Biochemist: A methionine sits on a loop of our target, the chromosome segregation ATPase-like protein from Aphanothecaceae. We begin with a 93-residue minibinder.

Target: MNWYLVSCRPNKRDLFLKQLDFEIDKNQLGDLFLEKISPSDAMYKDMVLLQISDLSSARIHLKKIEQFQKIEARALSERQVQQFLG

Starting binder: PSKKALRLVRKLKRLMRRAFKIAKRAGGGDDDDLNLNLNISEEDLRTYIKIYRKAKKIIAEIRAMPEDEQPDHVLAFLVDYFVDRLDWYLDRV

The predicted pose of the binder on its target:
């Protein structure tokens, strides 16, 4: 399982997260989408970090969410995650 | 990534922070993304345009670098994200 950068449509991060939570509950995806972190820096207000067990499967479900923009295909290192949190 | 690439990304981050502060003052940072140009002052608009032009020059300089000197995949994602947001806000001011 790895951490990935995700971007949302402008000003729609909260709605994206609500739609993702709905998708997780509806399709029982708790083993696919493990954790979600929203960077607090305003510069990253339309970004979220997702911990995902399988990127290919996650893309299928993310594409269903209107507010989803894109996901970086290469996972973040632990150091890179900390750069977005600090 | 080269020292030059890291320096350019740092400059870009500073410019983006200033741009987002302007967007927030204009009402662009909250729940309502439909009214972003509602209250931008002429001073803030001029500052935003200067930031936009400077950021686009930095982005062009980063993209013109040799491939082995360019930022890693995380920084490349950030550059693309910043370009998209700069253009989005400019269309609304």
């Amino acid at each position: 399982m790895n951490w990935y950068l995700v971007s949302c449509r402008p000003n729609k991060r909260d709605l994206f997260l609500k739609q993702l939570d709905f998708e997780i509950d509806k399709n029982q995806l708790g083993d696919l989408f493990l954790e979600k972190i929203s960077p607090s820096d305003a510069m990253y207000k339309d970004m979220v970090l997702l911990q995902i067990s399988d990127l290919s499967s996650a893309r299928i479900h993310l594409k269903k969410i209107e507010q989803f923009q894109k996901i970086e295909a290469r996972a973040l290192s632990e150091r890179q995650v900390q750069q977005f949190l600090g | 990534p080269s020292k030059k690439a890291l320096r350019l990304v740092r400059k870009l981050k500073r410019l983006m922070r200033r741009a987002f502060k302007i967007a927030k003052r204009a009402g662009g940072g909250d729940d309502d993304d439909l009214n972003l140009n509602l209250n931008i002052s002429e001073e803030d608009l001029r500052t935003y345009i200067k930031i936009y032009r400077k950021a686009k020059k930095i982005i062009a300089e980063i993209r013109a670098m040799p491939e082995d000197e360019q930022p890693d995949h995380v920084l490349a994602f950030l550059v693309d994200y910043f370009v998209d947001r700069l253009d989005w806000y400019l269309d609304r001011v």

Structural biologist: That is target M43, contacted by the binder's first and third helices. The third also lies along the target's strands. Every structure and effect here comes from comparing computed models, not from measurement.

Biochemist: Do D30Q, Y81V and F82H together raise predicted binding?

Structural biologist: They don't; they lower it. In helix 3, valine loses Y81's hydrogen bond to the target's D46 backbone, and histidine loses F82's contact with target M43. Either could matter more than loop residue 30, which only grazed the target.

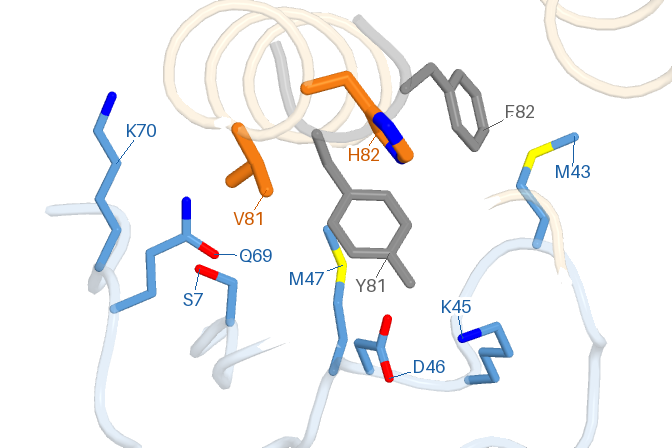
Y81V and F82H near target M43, D46 and M47, with old side chains gray, new ones orange and target residues blue. Here and below, any dashes link polar atoms that lie close in one sampled model; some don't hold up in repeat predictions, and the text doesn't count them.

Biochemist: With F20P and F77I, is modelled binding stronger or weaker?

Structural biologist: Weaker. F77, in helix 3, spreads across target L5, V6, S7, M47 and K70 through E72, while the smaller isoleucine reaches only L5, E72 and R74. Proline trades F20's contact with target M43 for K45 and may distort helix 1.

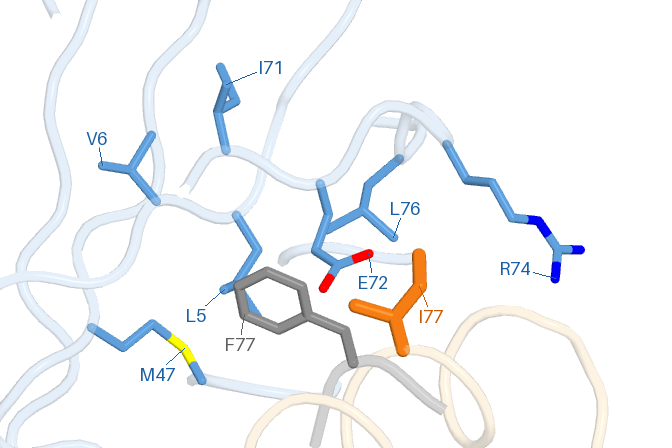
F77I beside target L5, V6, M47 and I71.

Biochemist: How would binding shift with R17K, L78F and R92N?

Structural biologist: It would likely weaken sharply, and the model cannot place this binder reliably. R17 in helix 1 had paired with target D41, and L78 in helix 3 had nestled against target Y44, M47 and F84; R92 had no stable partner. Phenylalanine might crowd that hydrophobic patch.

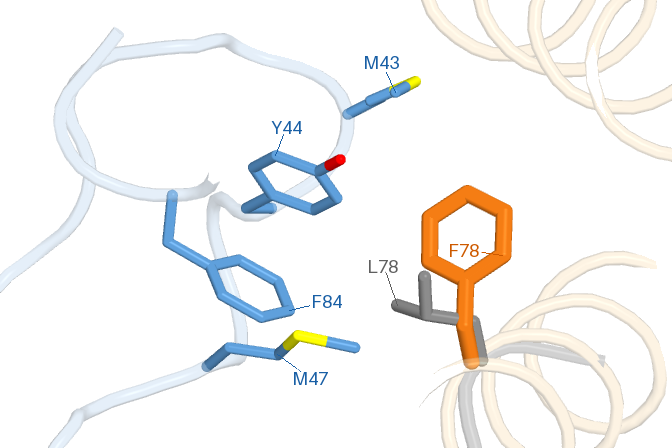
L78F among target Y44, M47 and F84.

Biochemist: Up, down or flat: predicted binding after Y81E and D84Y?

Structural biologist: Far down. Glutamate hydrogen-bonds to target S7 and Q69, but abandons D46, whose negative charge may repel it. One helical turn along, Y84 rests against target Q69, giving up aspartate's hydrogen bond.

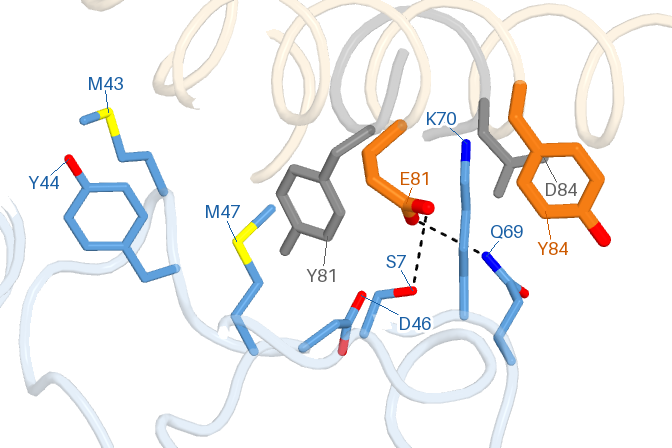
Y81E and D84Y near target S7, D46 and Q69.

Biochemist: Give me a call on F20K, L36G and D80Y: keep, cut or indifferent?

Structural biologist: Cut; predicted binding drops steeply, with no dependable docking arrangement. The mutations remove the ring beside target M43 and the helix 3 acid paired with target K70, both plausible losses. Loop residue L36 had no lasting contact.

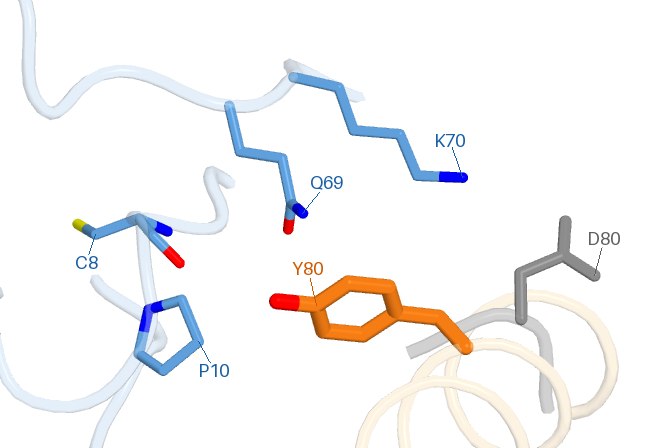
D80Y near target Q69 and K70, with the variant overlaid on the earlier design's pose.

Biochemist: Is the variant with Y81H and R85Y expected to bind worse?

Structural biologist: No, better, so it becomes the running best. H81 preserves tyrosine's contacts with target S7 and M47 while hydrogen-bonding to D46 and Q69. Y85 surrenders arginine's hydrogen bonds and its salt bridge to target D46, but lies against P10 and K45. The two may complement each other, with histidine taking over arginine's polar partners.

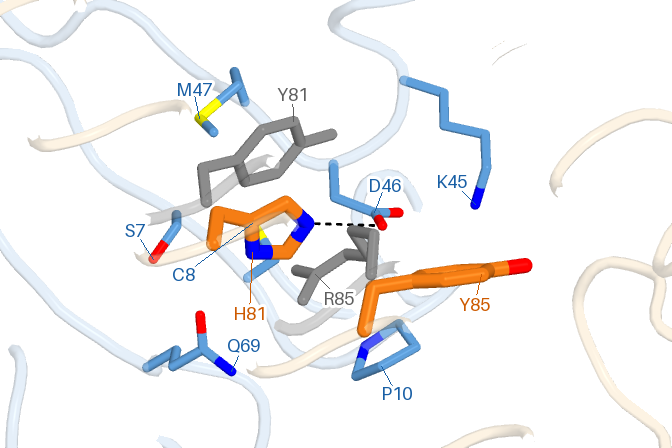
Y81H and R85Y among target P10, K45, D46 and Q69.

Biochemist: Say whether G28A, Y48A and W88Y raise modelled binding.

Structural biologist: They don't; it falls a long way. Loop residue 28 loses its backbone hydrogen bond to target N11, though binder Y89 gains a bond there. Y88, late in helix 3, still meets target P10. Y48 in helix 2 had no steady partner on the target, but might support the binder's fold.

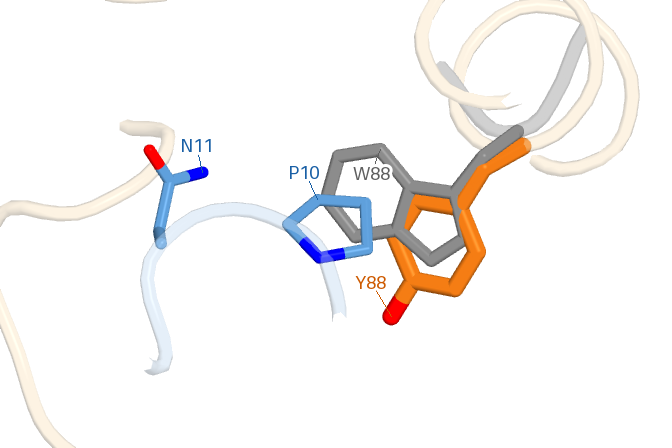
W88Y beside target P10 and N11.

Biochemist: Pick the word for predicted binding with K13L and F82Q: stronger or weaker?

Structural biologist: Much weaker. Leucine in helix 1 still touches target M43, but polar Q82 does not. The binder shifts, and its R17 and F20 leave M43 too, suggesting that the cluster around the methionine helps set its position.

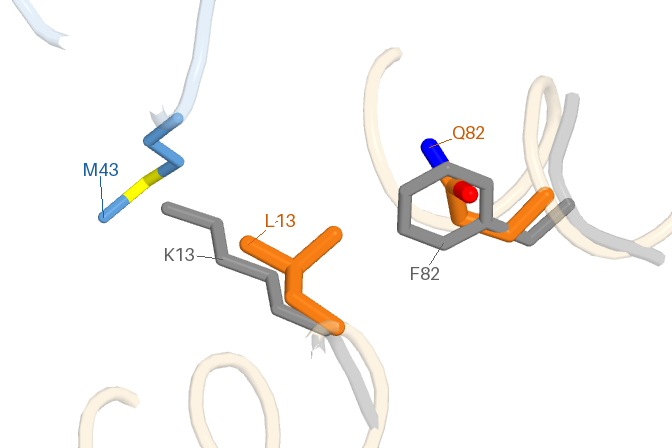
K13L and F82Q around target M43, with the old binder overlaid on the new pose.

Biochemist: What would V74A and Y85E do to binding?

Structural biologist: Probably weaken it greatly. Early in helix 3, alanine retains target F84 but no longer reaches Q80. Glutamate keeps touching target P10 and forms a salt bridge with K45, yet sits near negatively charged D46, which may cancel the benefit.

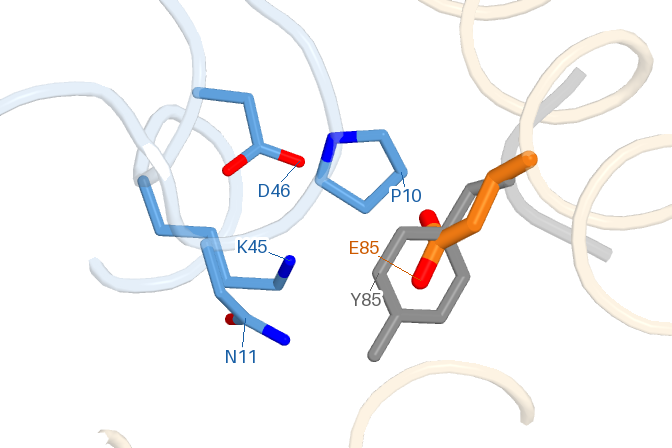
Y85E near target P10, K45 and D46.

Biochemist: L78I, D80L and H81F: up, down or flat in the prediction?

Structural biologist: Steeply down, with no trustworthy placement. Phenylalanine cannot make histidine's side-chain hydrogen bonds to target D46 and Q69, which may explain it. However, L78 beside target Y44 and D80, just brushing target K70, change too.

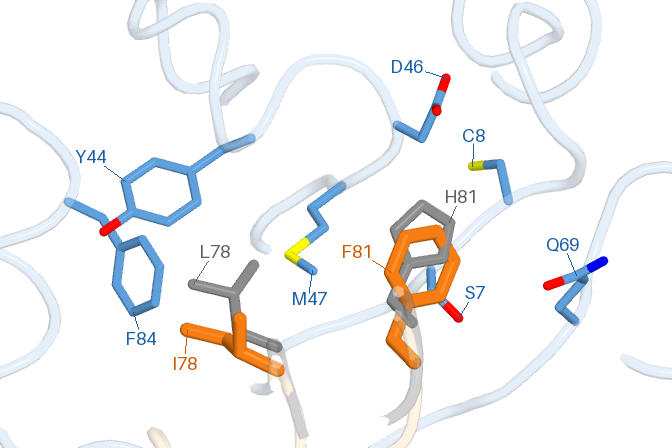
H81F and L78I near target Y44, D46, M47 and Q69.

Biochemist: Keep or cut F20I, D80A and W88F?

Structural biologist: Cut; computed binding is much poorer. Isoleucine holds target K45 but loses M43, perhaps lacking the ring's reach. A80 leaves target K70, while F88 stays against P10. Binder H81 also loses its bond to target D46, so the cause is uncertain.

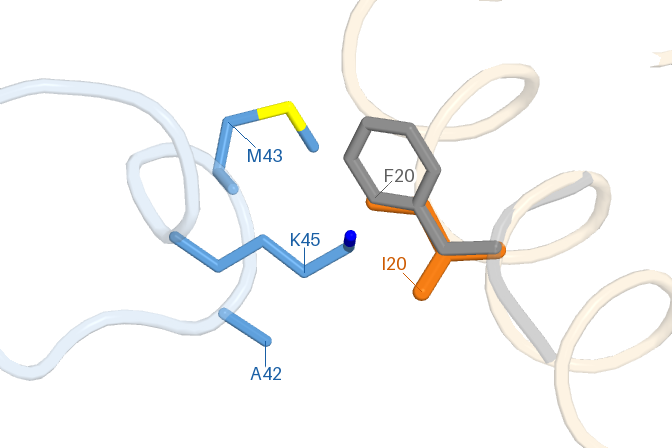
F20I beside target M43 and K45.

Biochemist: Should G28A, W88Y and V93L make predicted binding worse?

Structural biologist: No, better, and this is now the running best. As before, A28 only skims target N11, Y88 stays on P10, and binder Y89 gains P10 and an N11 hydrogen bond. Binder D32 replaces D33 opposite target K12. The earlier version had Y48A instead of V93L, so retaining Y48, adding terminal L93, or both apparently matters. Neither steadily touches the target.

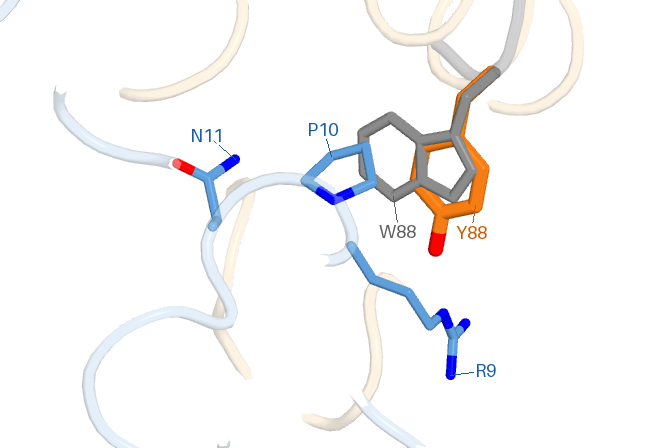
W88Y near target R9, P10 and N11.

Biochemist: Do L34E and F82Y raise expected binding?

Structural biologist: They don't; it is about flat, and neither is carried forward. Tyrosine keeps the contact with target M43 and adds a hydrogen bond to its backbone, while loop residue 34 stays unengaged. Losing binder R17's salt bridge to target D41 and Y85's contact with target K45 may offset that.

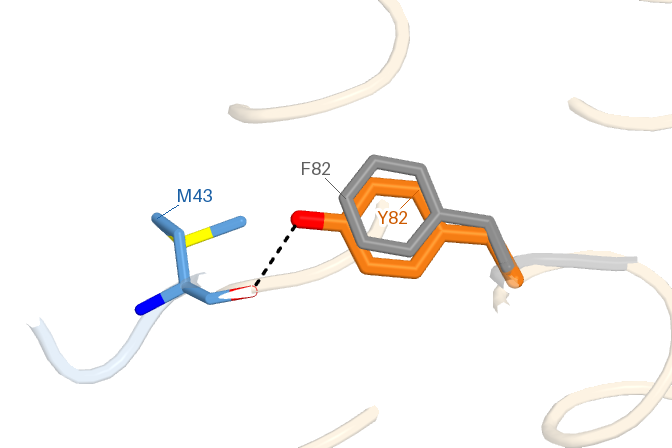
F82Y beside target M43.

Biochemist: Stronger or weaker in the model: R17V, H73D and D84S?

Structural biologist: Far weaker. Valine still touches target M43 but cannot pair with D41. At the start of helix 3, D73 adds a salt bridge to histidine's old partner, target R74, but approaches acidic E72. Both could cost something; binder position 84 remains marginal.

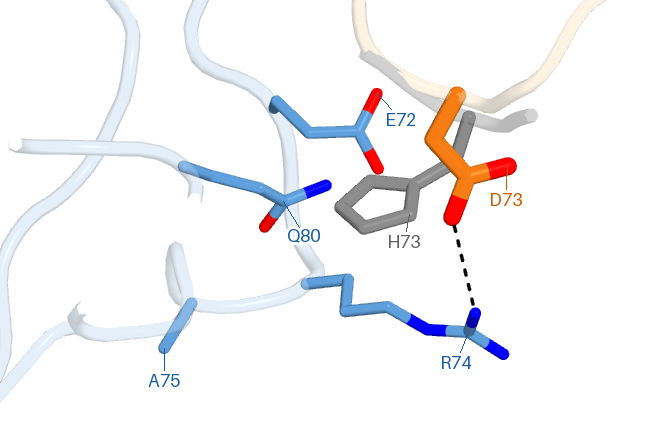
H73D near target E72 and R74.

Biochemist: How would binding respond to F77I and Y89Q?

Structural biologist: It would likely weaken a great deal. Isoleucine again covers less than phenylalanine, losing target V6, S7 and M47. Q89, near the end of helix 3, keeps the hydrogen bond to target N11 but leaves P10. Both rings appear to supply useful surface.

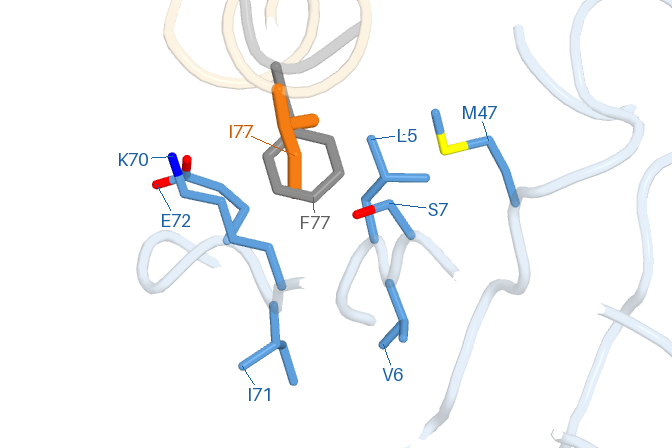
F77I among target L5, V6, S7, M47 and I71.

Biochemist: Up, down or flat for computed binding with I49K, L75E and F82Y?

Structural biologist: Up, giving a new running best. Y82 again adds a bond to the target's M43 backbone, and binder L78 regains target M47. K49 in helix 2 and E75 in helix 3 make no lasting target contacts. Since F82Y with L34E was flat, tyrosine cannot take sole credit.

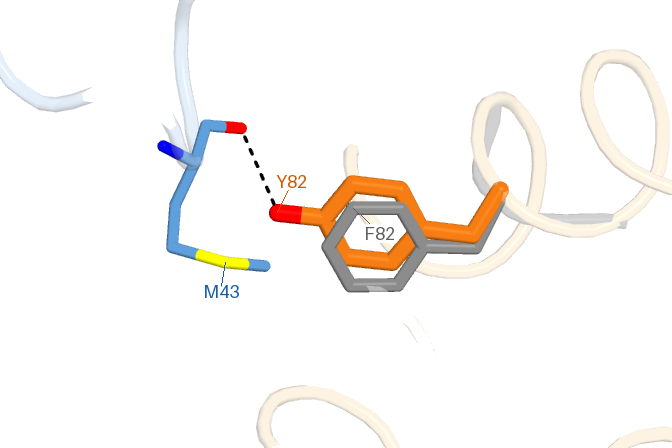
F82Y next to target M43.

Biochemist: Your call on A28L and D72S?

Structural biologist: Cut; predicted binding worsens greatly. Leucine makes fuller contact with target N11, and serine loses only a glancing touch on target Q80. The contacts don't explain this drop from two loop mutations.

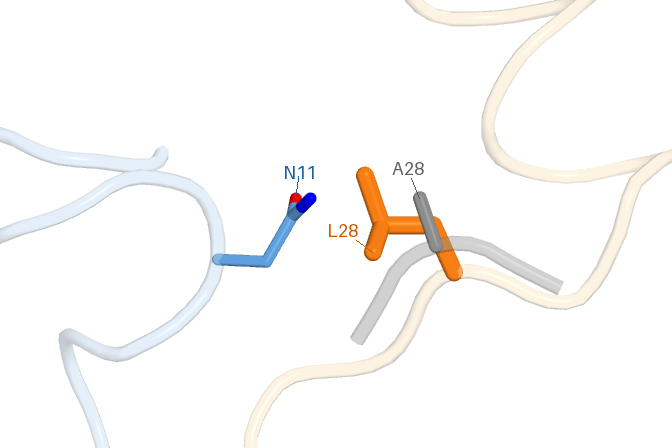
A28L beside target N11.

Biochemist: Is the variant with K49V and Y82A predicted to bind worse?

Structural biologist: Yes, worse. Alanine loses both the ring contact and the hydrogen bond with target M43. Binder M16 and L78 now touch that methionine, apparently without compensating. Position 49 stays off the interface.

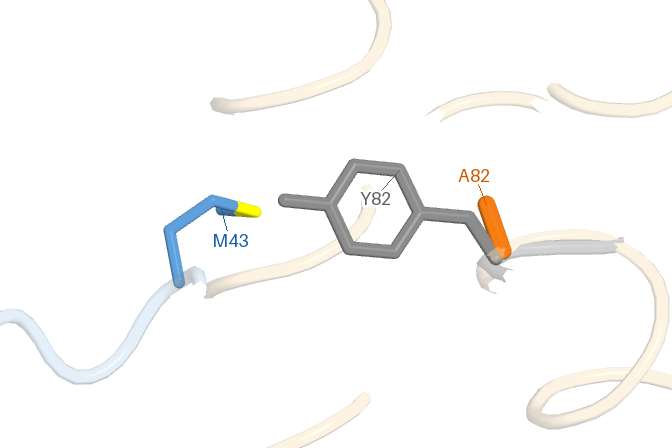
Y82A near target M43.

Biochemist: Which design comes out best overall?

Structural biologist: The one from the I49K, L75E and F82Y step, which also carries Y81H, R85Y, G28A, W88Y and V93L. It is predicted to bind far better than the start, with a confidently modelled interface.

Final binder: PSKKALRLVRKLKRLMRRAFKIAKRAGAGDDDDLNLNLNISEEDLRTYKKIYRKAKKIIAEIRAMPEDEQPDHVEAFLVDHYVDYLDYYLDRL

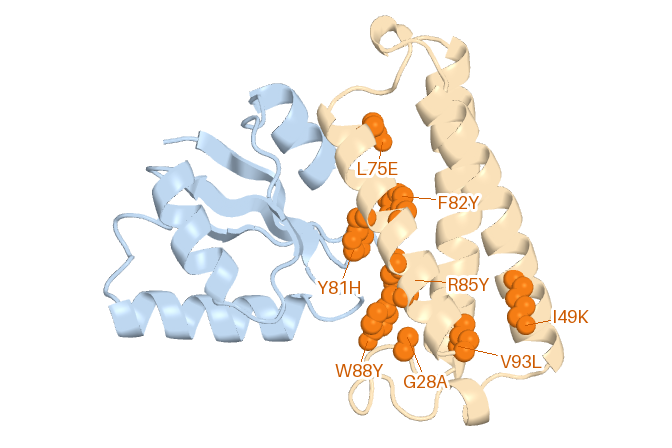
The final complex, with the target pale blue, the binder pale orange and side chains differing from the start as orange spheres.

Biochemist: So what does this target want from a binder?

Structural biologist: The predictions favor a ring-rich helix 3, although mutations always came in groups, so individual preferences are inferred. Binder F77 spans the target's strands, while V74 and L78 supply aliphatic contacts with target F84, Y44 and M47. Histidine at binder position 81 offers a ring plus hydrogen bonds to target D46 and Q69. Binder tyrosines 85, 88 and 89 gather around target P10, with Y89 also bonding to N11.

Target M43 is best surrounded by binder K13, R17, F20 and tyrosine or phenylalanine at 82. Around the edges, binder R17, D32 and D80 complement target D41, K12 and K70.

The predictions argue against shrinking the binder's rings at 20, 77 or 82, or adding acids beside target D46 or E72, even when a new salt bridge comes with them. Binder residues away from the interface, such as Y48, also deserve care.